# Fitting an antibody to the helices and loops of a TNase-like protein

The site on this TNase-like domain-containing protein, from an unclassified Synechococcus, poses a mixed chemical problem. Aromatic rings and prolines offer surfaces for packing, while alanine, serine and glycine offer little side chain to grip and leave polar backbone within reach. An antibody Fv has to accommodate both kinds of surface.

All structures and outcomes here are computed, and none has been checked by experiment.

Target sequence: MLIAALASVLIASCYDGDTCTTSAGEKIRLACINTPEMRGKRADPVPAKAARDYLWSLVVGRQVSLRRITRDRYSRTVGELFLNGSNVQQQMVASGHAAIYWKYAHQCPWTR

Starting Fv: VH: QVQLQESGPGLVKPSETLSLTCTVSGFSITENQLHWVRQAPGKGLEWLGVIFQGRYTEYNTPFTSRLTISVDTSKNQFSLKLSSVTAADTAVYYCARERFSYLDHWGQGTLVTVSS VL: EIVLTQSPDFQSVTPKEKVTITCRASQSVLIDLHWYQQKPDQSPKLLIKHASALMSGIPSRFSGSGSGTDFTLTINSLEAEDAATYYCQQSFNLPRTFGQGTKLEIK

The predicted pose of the binder on its target:
């Protein structure tokens, strides 16, 4: 059984409800979820800002555990964040700020 | 048009299973979060549980042993089963759609009475 | 579990008056607080999402404010059709919770 190593990282900022940057400059795309878009013809900025602010309040300025899964085409780390043992992606879905991204849900055991 | 409508028996005997169905139209169950909420006569709203996108369920703590939420995507329906009912389960039962944290559309509600 | 406490429980009001309803959360919910109106024998209707954003089709006499633990629903110049029970609801955590309700009646 291969267990992905959990690393401790400091989250410096979040750009939106599913993308953050660490203090070391690593861009983290939260695995298995999507959040409302800030852009596009029919974007609704109220829920998009709410999702970003929610994620920001959970993780920014904190040491979190990161499970790295892969890298995407934009050189972001696709991974899961954990704070005090709680899965941040699951919290984003539970609060209604994110939806499960079914195409990649197999990467996140809690989505089954 | 987004619509939700509850259906099921209005009378259930104590200790039996309360079973309700919500039929939805105007949206896909697999792309939305769907909730059950109830209201005892003269009382406030009580959240029962949610199914996220037709697959992932969470229940309010008092109901974890008695409540099942399930879907039939081919019929655009999701259902509630509440086992071992008592008079305390008498309420109007609502289904509702979640849109970005809030419940933007509600069914009209159905009264279920638990009585001998 | 996050407890939401509304005030007042009941208020009898005259048309054209300003009405203020409060909702206090037992812990911060940021702006994940929503307001619903329920008229007699009807299902709840969403009025305000995320503390202050008015839903489409809701009259501008309704407004919401607050963040964290203290939230307010305001009805400027109450109309007879506004007689209803009003609920706040938080979506910050599971389980979702509602305030106990505030019933407004018209004198």
């Amino acid at each position: 059984m291969l267990i992905a190593a959990l690393a401790s990282v400091l989250i410096a900022s979040c750009y939106d409800g599913d993308t953050c940057t660490t203090s070391a400059g690593e861009k983290i795309r939260l695995a298995c979820i999507n959040t409302p878009e800030m852009r596009g013809k029919r974007a609704d900025p109220v829920p998009a800002k709410a999702a970003r602010d929610y994620l920001w309040s959970l993780v920014v300025g904190r040491q979190v555990s990161l499970r790295r899964i892969t890298r995407d085409r934009y050189s972001r780390t696709v991974g899961e964040l954990f704070l005090n043992g709680s899965n941040v992606q699951q919290q984003m879905v539970a609060s209604g700020h994110a939806a499960i991204y079914w195409k990649y849900a197999h990467q996140c055991p809690w989505t089954r | 048009q987004v619509q939700l409508q509850e259906s099921g028996p209005g009378l259930v005997k104590p200790s039996e299973t309360l079973s309700l169905t919500c039929t939805v139209s105007g949206f896909s169950i697999t792309e939305n979060q769907l909730h059950w909420v109830r209201q005892a006569p003269g009382k406030g709203l009580e959240w029962l549980g949610v199914i996220f996108q037709g697959r992932y369920t969470e229940y309010n703590t008092p109901f974890t042993s008695r409540l099942t939420i399930s879907v039939d995507t081919s019929k655009n329906q999701f259902s509630l089963k509440l086992s071992s009912v008592t008079a305390a389960d008498t309420a109007v039962y609502y289904c509702a759609r979640e849109r970005f944290s809030y419940l933007d559309h509600w069914g009209q509600g159905t009264l279920v009475t638990v009585s001998s | 579990e996050i407890v939401l406490t509304q005030s007042p429980d009941f208020q009898s009001v005259t048309p054209k008056e300003k009405v203020t309803i409060t909702c206090r959360a037992s812990q911060s919910v940021l702006i994940d607080l929503h307001w619903y109106q329920q008229k007699p024998d009807q299902s709840p209707k969403l009025l305000i999402k995320h503390a202050s954003a008015l839903m489409s089709g809701i009259p501008s006499r309704f407004s919401g404010s607050g963040s964290g633990t203290d939230f307010t629903l305001t009805i400027n110049s109450l109309e007879a059709e506004d007689a209803a029970t009003y609920y706040c609801q938080q979506s910050f955590n599971l389980p979702r919770t509602f305030g106990q309700g505030t019933k407004l009646e018209i004198k």

Numbering runs sequentially along each chain, with antibody residues marked heavy or light. Each candidate is made from, and compared with, the parent sequence, meaning the best design so far.

## 1. Heavy Y56→R and light D32→A

Together, heavy Y56→R and light D32→A are predicted to diminish binding sharply. In the parent sequence, heavy Y56 in CDR-H2 hydrogen-bonds to target Q90, while light D32 in CDR-L1 packs against target H97 and hydrogen-bonds to it. The candidate cannot be placed reliably on the target, and this comparison cannot apportion the loss. Neither edit is kept.

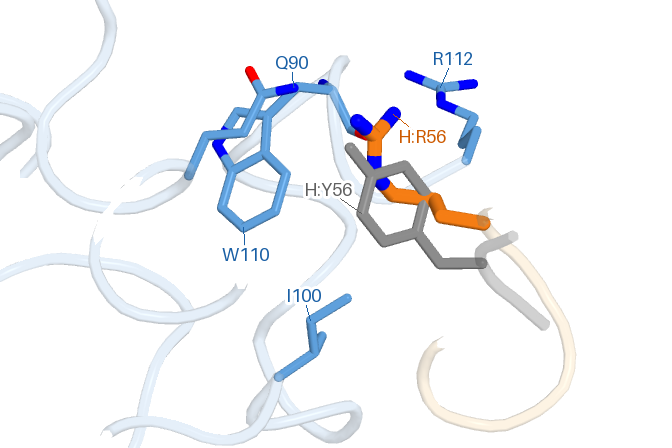
Heavy Y56→R near target Q90, I100, W110 and R112, with the old side chain gray, the new one orange and target residues blue. In every panel, a dashed line is a polar contact in that particular model; the text goes by what most predictions agree on, which may be fewer bonds.

## 2. Heavy S101→K

Heavy S101→K, in CDR-H3, is predicted to diminish binding greatly and is dropped. The serine hydrogen-bonds to the backbone of target S95, and its own backbone pairs with that of target G96. Lysine yields no dependable model of the complex, perhaps because so close an approach leaves no room for a long, charged side chain.

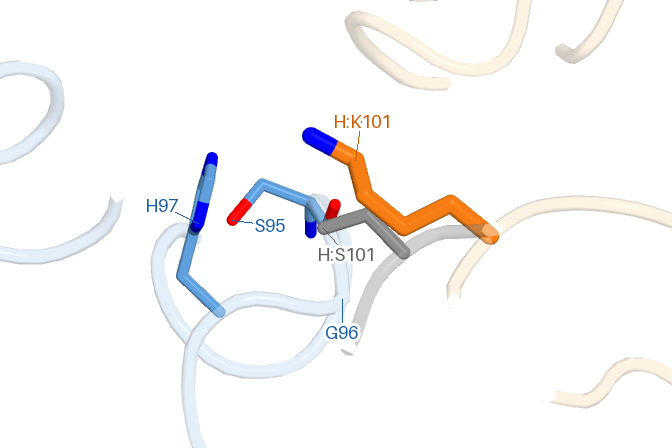
Heavy S101→K beside target S95, G96 and H97.

## 3. Light S91→L

Predicted binding diminishes steeply with light S91→L in CDR-L3, so serine stays. It only grazes target S95, yet with leucine the antibody's placement becomes uncertain. That faint contact does not explain the loss, although crowding or removal of the hydroxyl might.

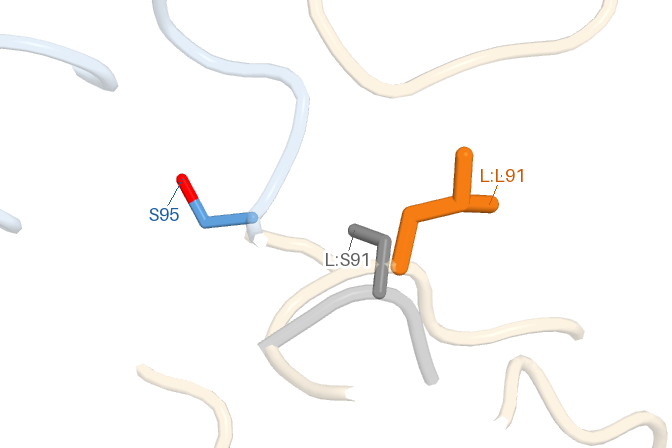
Light S91→L next to target S95.

## 4. Light S91→D

Light S91→D is predicted to diminish binding by a wide margin and is set aside. Serine's marginal contact with target S95 gives way to a complex too uncertain to interpret. Since aspartate is polar, polarity alone does not seem to satisfy this position.

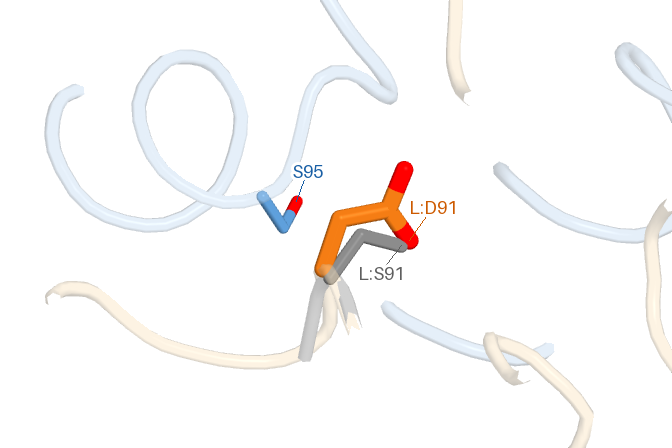
Light S91→D near target S95, with the candidate laid onto the pose of the parent sequence.

## 5. Heavy Q33→L and light S91→G

Combining heavy Q33→L with light S91→G is predicted to diminish binding severely. Heavy Q33, in CDR-H1, only brushes target A99, as light S91 does target S95. No trustworthy arrangement emerges for the candidate, and the effects of the edits cannot be separated here. The starting Fv remains the parent sequence.

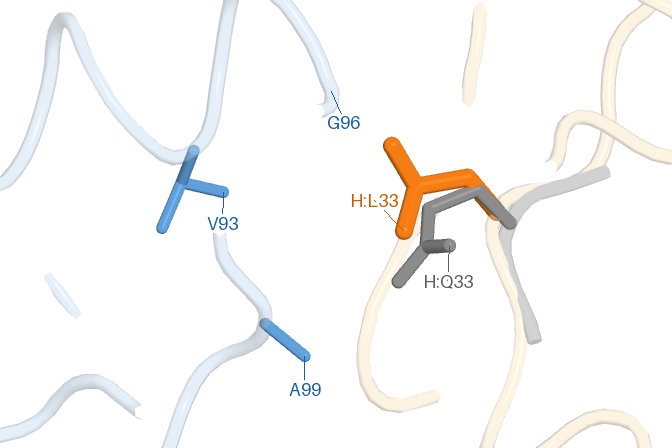
Heavy Q33→L near target V93, G96 and A99, with the candidate overlaid on the pose of the parent sequence.

## 6. Light L30→I

Light L30→I, in CDR-L1, is predicted to boost binding and enters the parent sequence. Leucine rests against target Y54 and S57, and isoleucine keeps both while also reaching target D53. Branching closer to the backbone may fit this helical surface better in the current setting.

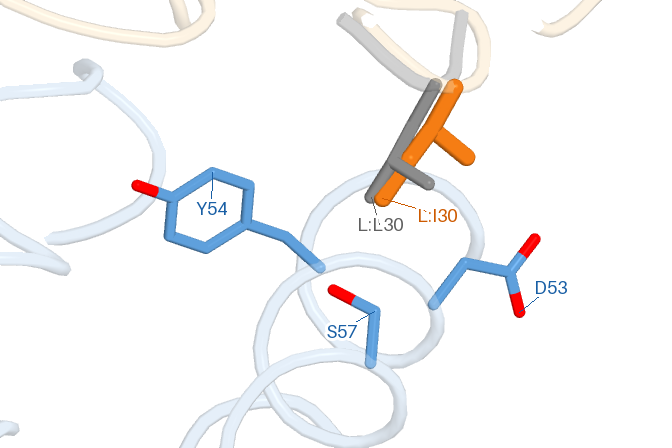
Light L30→I against target D53, Y54 and S57.

## 7. Heavy S101→T

The candidate with heavy S101→T is predicted to diminish binding and goes no further. Threonine preserves the backbone pairing and packing with target G96 and adds packing on target H97, but loses the hydrogen bond to the target S95 backbone. Elsewhere, heavy Y56 gains contact with target I100, while light R96 stops packing against target S95. Taken with lysine, this suggests that the position needs a compact side chain with a well-placed hydroxyl.

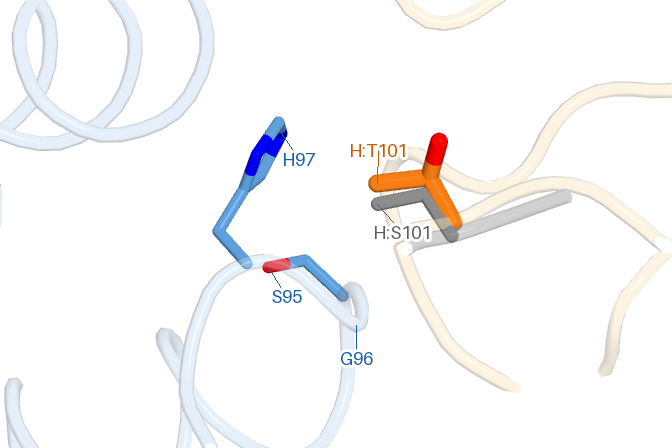
Heavy S101→T alongside target S95, G96 and H97.

## 8. Light S91→G

On its own, light S91→G is predicted to diminish binding drastically, and it is discarded. Serine skims target S95, whereas glycine leaves the binding mode unresolved. This edit could therefore account for candidate 5, leaving the effect of heavy Q33→L unknown. Crowding cannot be the whole explanation at light S91, because removing the side chain is also costly.

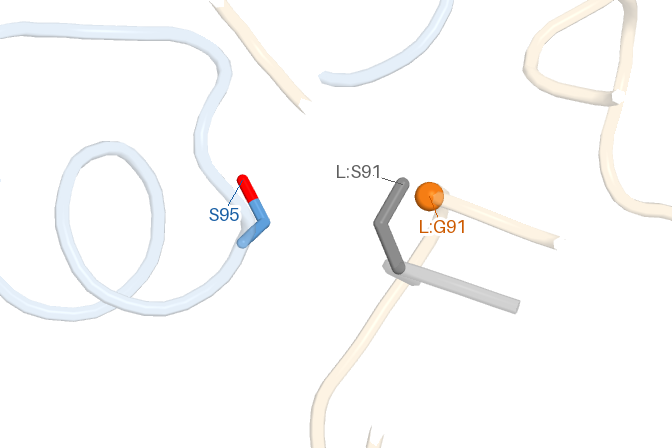
Light S91→G beside target S95.

## 9. Heavy E98→H

Heavy E98→H, in CDR-H3, is predicted to diminish binding, so glutamate is retained. Either residue makes only glancing contact with target G96. However, heavy S101 loses its hydrogen bond to the target S95 backbone and its packing on target G96, while light R96 gains a bond to that same backbone. The cost may be indirect, arising from a disturbance of heavy S101.

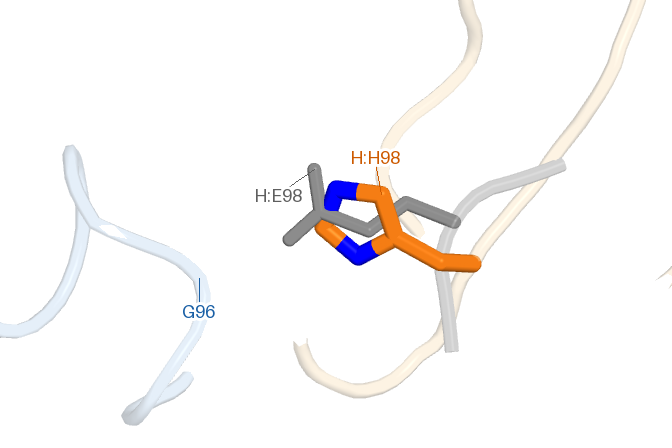
Heavy E98→H near target G96.

## 10. Light D32→H

With light D32→H, predicted binding diminishes heavily, and the parent sequence stands. Aspartate packs against target H97 and hydrogen-bonds to it, but the histidine candidate has no credible placement. A compact carboxylate is a good acceptor for a histidine NH, a role that a bulkier, mostly neutral ring probably fills poorly here.

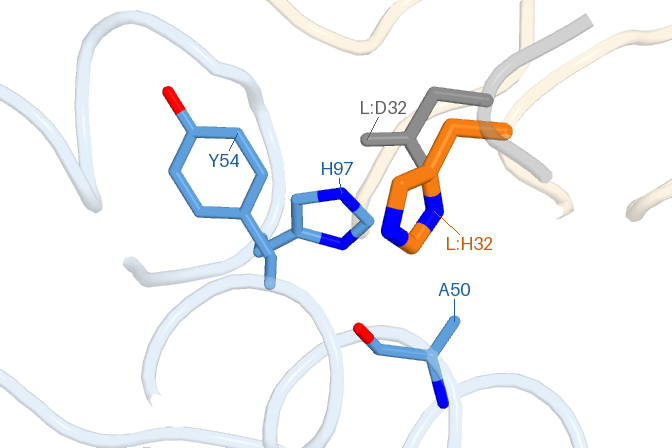
Light D32→H among target A50, Y54 and H97.

## 11. Heavy Y56→R and light F92→Y

The pairing of heavy Y56→R with light F92→Y is predicted to boost binding, and both are carried forward. Heavy R56 gives up the hydrogen bond to target Q90 and just reaches target W110. In CDR-L3, light Y92 keeps phenylalanine's packing and backbone hydrogen bond with target Y54. These contacts do not explain the gain, and neither edit can take sole credit.

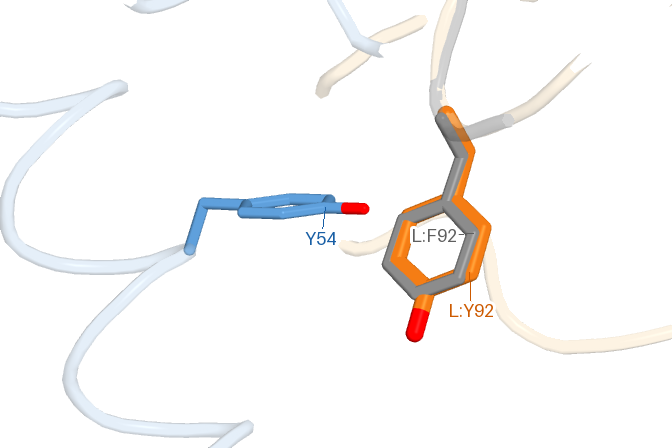
Light F92→Y against target Y54.

## 12. Light I30→L

The reversion light I30→L leaves predicted binding essentially unchanged, and isoleucine stays. In this parent sequence isoleucine packs only on target Y54, while leucine also meets target S57. The advantage seen in candidate 6 thus appears to depend on the surrounding sequence.

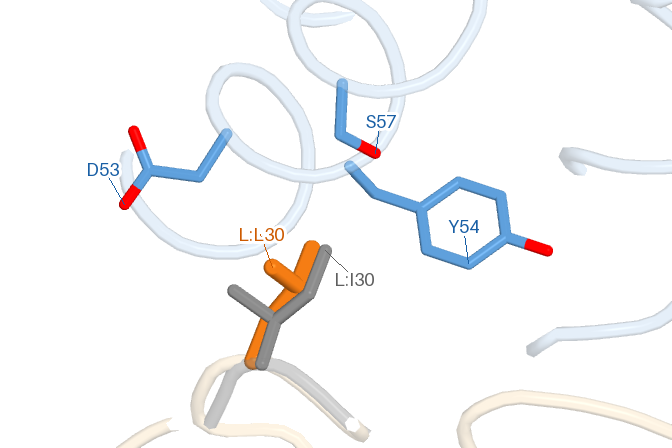
Light I30→L beside target D53, Y54 and S57.

## 13. Light D32→A

Made alone, light D32→A is predicted to diminish binding sharply and is rejected. Alanine cannot reproduce aspartate's hydrogen bond to target H97, and the complex is no longer modelled with confidence. Together with the histidine result, this points to a need for the carboxylate. Because the parent sequence already carries heavy R56, it also makes light D32→A the likelier cause of the loss in candidate 1.

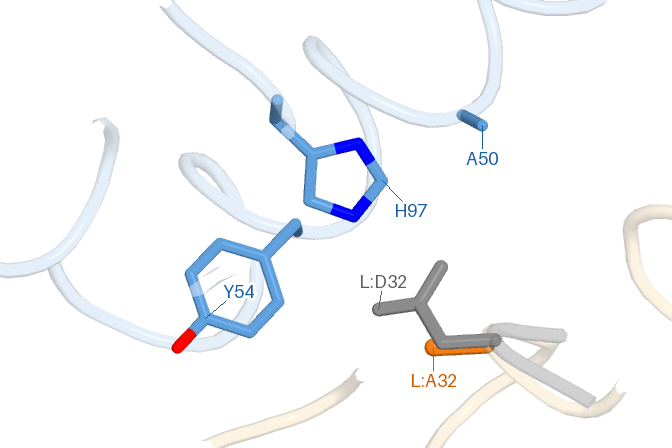
Light D32→A near target A50, Y54 and H97.

## 14. Heavy R55→Q

Heavy R55→Q, in CDR-H2, is predicted to make little difference to binding and is not adopted. Both side chains lie against target W102, which suggests that this contact does not depend on a positive charge.

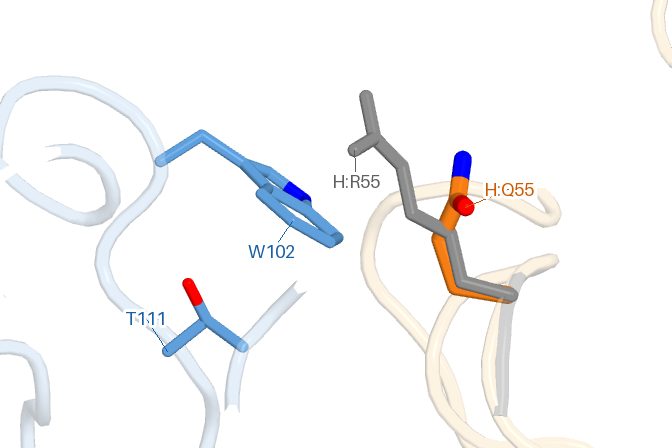
Heavy R55→Q with target W102 and T111.

## 15. Light S91→Q

Light S91→Q is predicted to diminish binding greatly, so serine again remains. Glutamine touches target S95 as faintly as serine does, but nearby light L94 loses its packing on target A94. Given the leucine, aspartate and glycine results, serine's combination of small size and a hydroxyl may support the shape of CDR-L3.

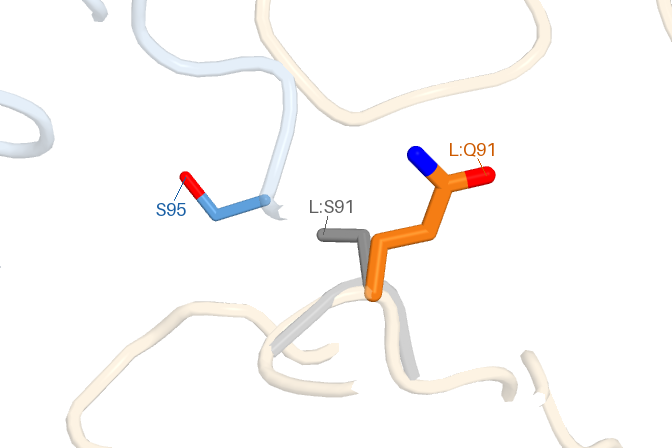
Light S91→Q next to target S95.

## 16. Light A53→F

Predicted binding holds about level with light A53→F in CDR-L2, and the parent sequence keeps alanine. Either residue packs against target V46. There seems to be room for the ring, but it finds no additional partner.

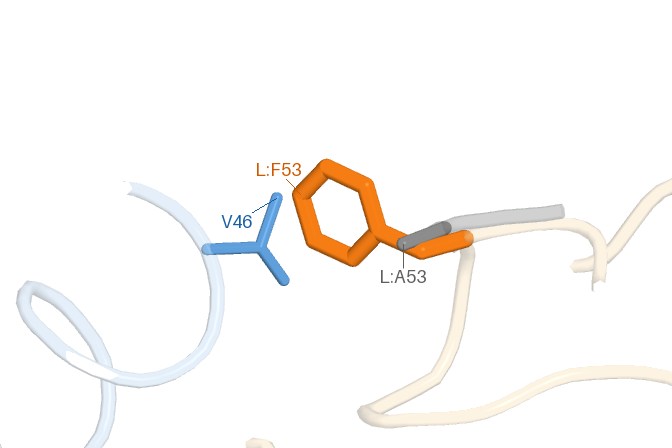
Light A53→F beside target V46.

## 17. Heavy F100→W

Heavy F100→W, in CDR-H3, is predicted to boost binding and is kept. Phenylalanine packs on target P36 and P47, and tryptophan retains these while extending to target T35, H97, A98 and A99. Heavy S101 also gains a hydrogen bond to the target G96 backbone, and framework residue light K49 meets target V46. The larger indole plausibly helps by bridging the prolines and the adjacent target loop.

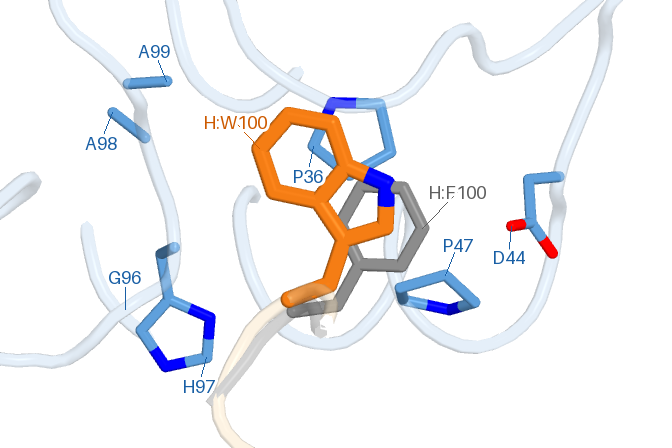
Heavy F100→W among target P36, D44, P47 and G96 through A99.

## The resulting design

Candidate 17 is the best overall, carrying heavy Y56→R, heavy F100→W, light L30→I and light F92→Y. Together these edits are predicted to boost binding greatly over the starting Fv, and the interface is modelled with confidence.

Final Fv: VH: QVQLQESGPGLVKPSETLSLTCTVSGFSITENQLHWVRQAPGKGLEWLGVIFQGRRTEYNTPFTSRLTISVDTSKNQFSLKLSSVTAADTAVYYCARERWSYLDHWGQGTLVTVSS VL: EIVLTQSPDFQSVTPKEKVTITCRASQSVIIDLHWYQQKPDQSPKLLIKHASALMSGIPSRFSGSGSGTDFTLTINSLEAEDAATYYCQQSYNLPRTFGQGTKLEIK

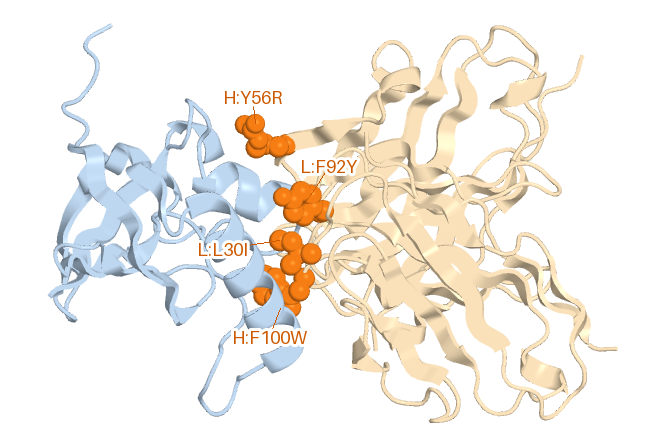
The whole final complex, with the target pale blue, the antibody pale orange and side chains that differ from the start as orange spheres.

## What this target wants from a binder

The predictions favor broad aromatic packing beside small, precisely placed polar groups. Tryptophan at heavy 100 spans target P36, P47 and H97 through A99. Serine at heavy 101 bonds to the backbone of target S95 and G96, and aspartate at light 32 engages target H97. Serine is preferred at light 91 over every alternative tried, despite its slight direct contact.

Around this core, the favored design covers target Y54 with a branched aliphatic residue at light 30 and an aromatic one at light 92, where tyrosine is supported only jointly with heavy R56. Heavy F52, light L94 and light R96 meet target V93 through S95, and heavy Q53 bonds to the target I100 backbone, though no edit tests these positions. Heavy 55 tolerates glutamine and light 53 tolerates phenylalanine, without predicted benefit.

The predictions argue against replacing light S91 or light D32, enlarging heavy S101, or putting histidine at heavy 98. At this site, a residue that scarcely meets the target is not necessarily free to change.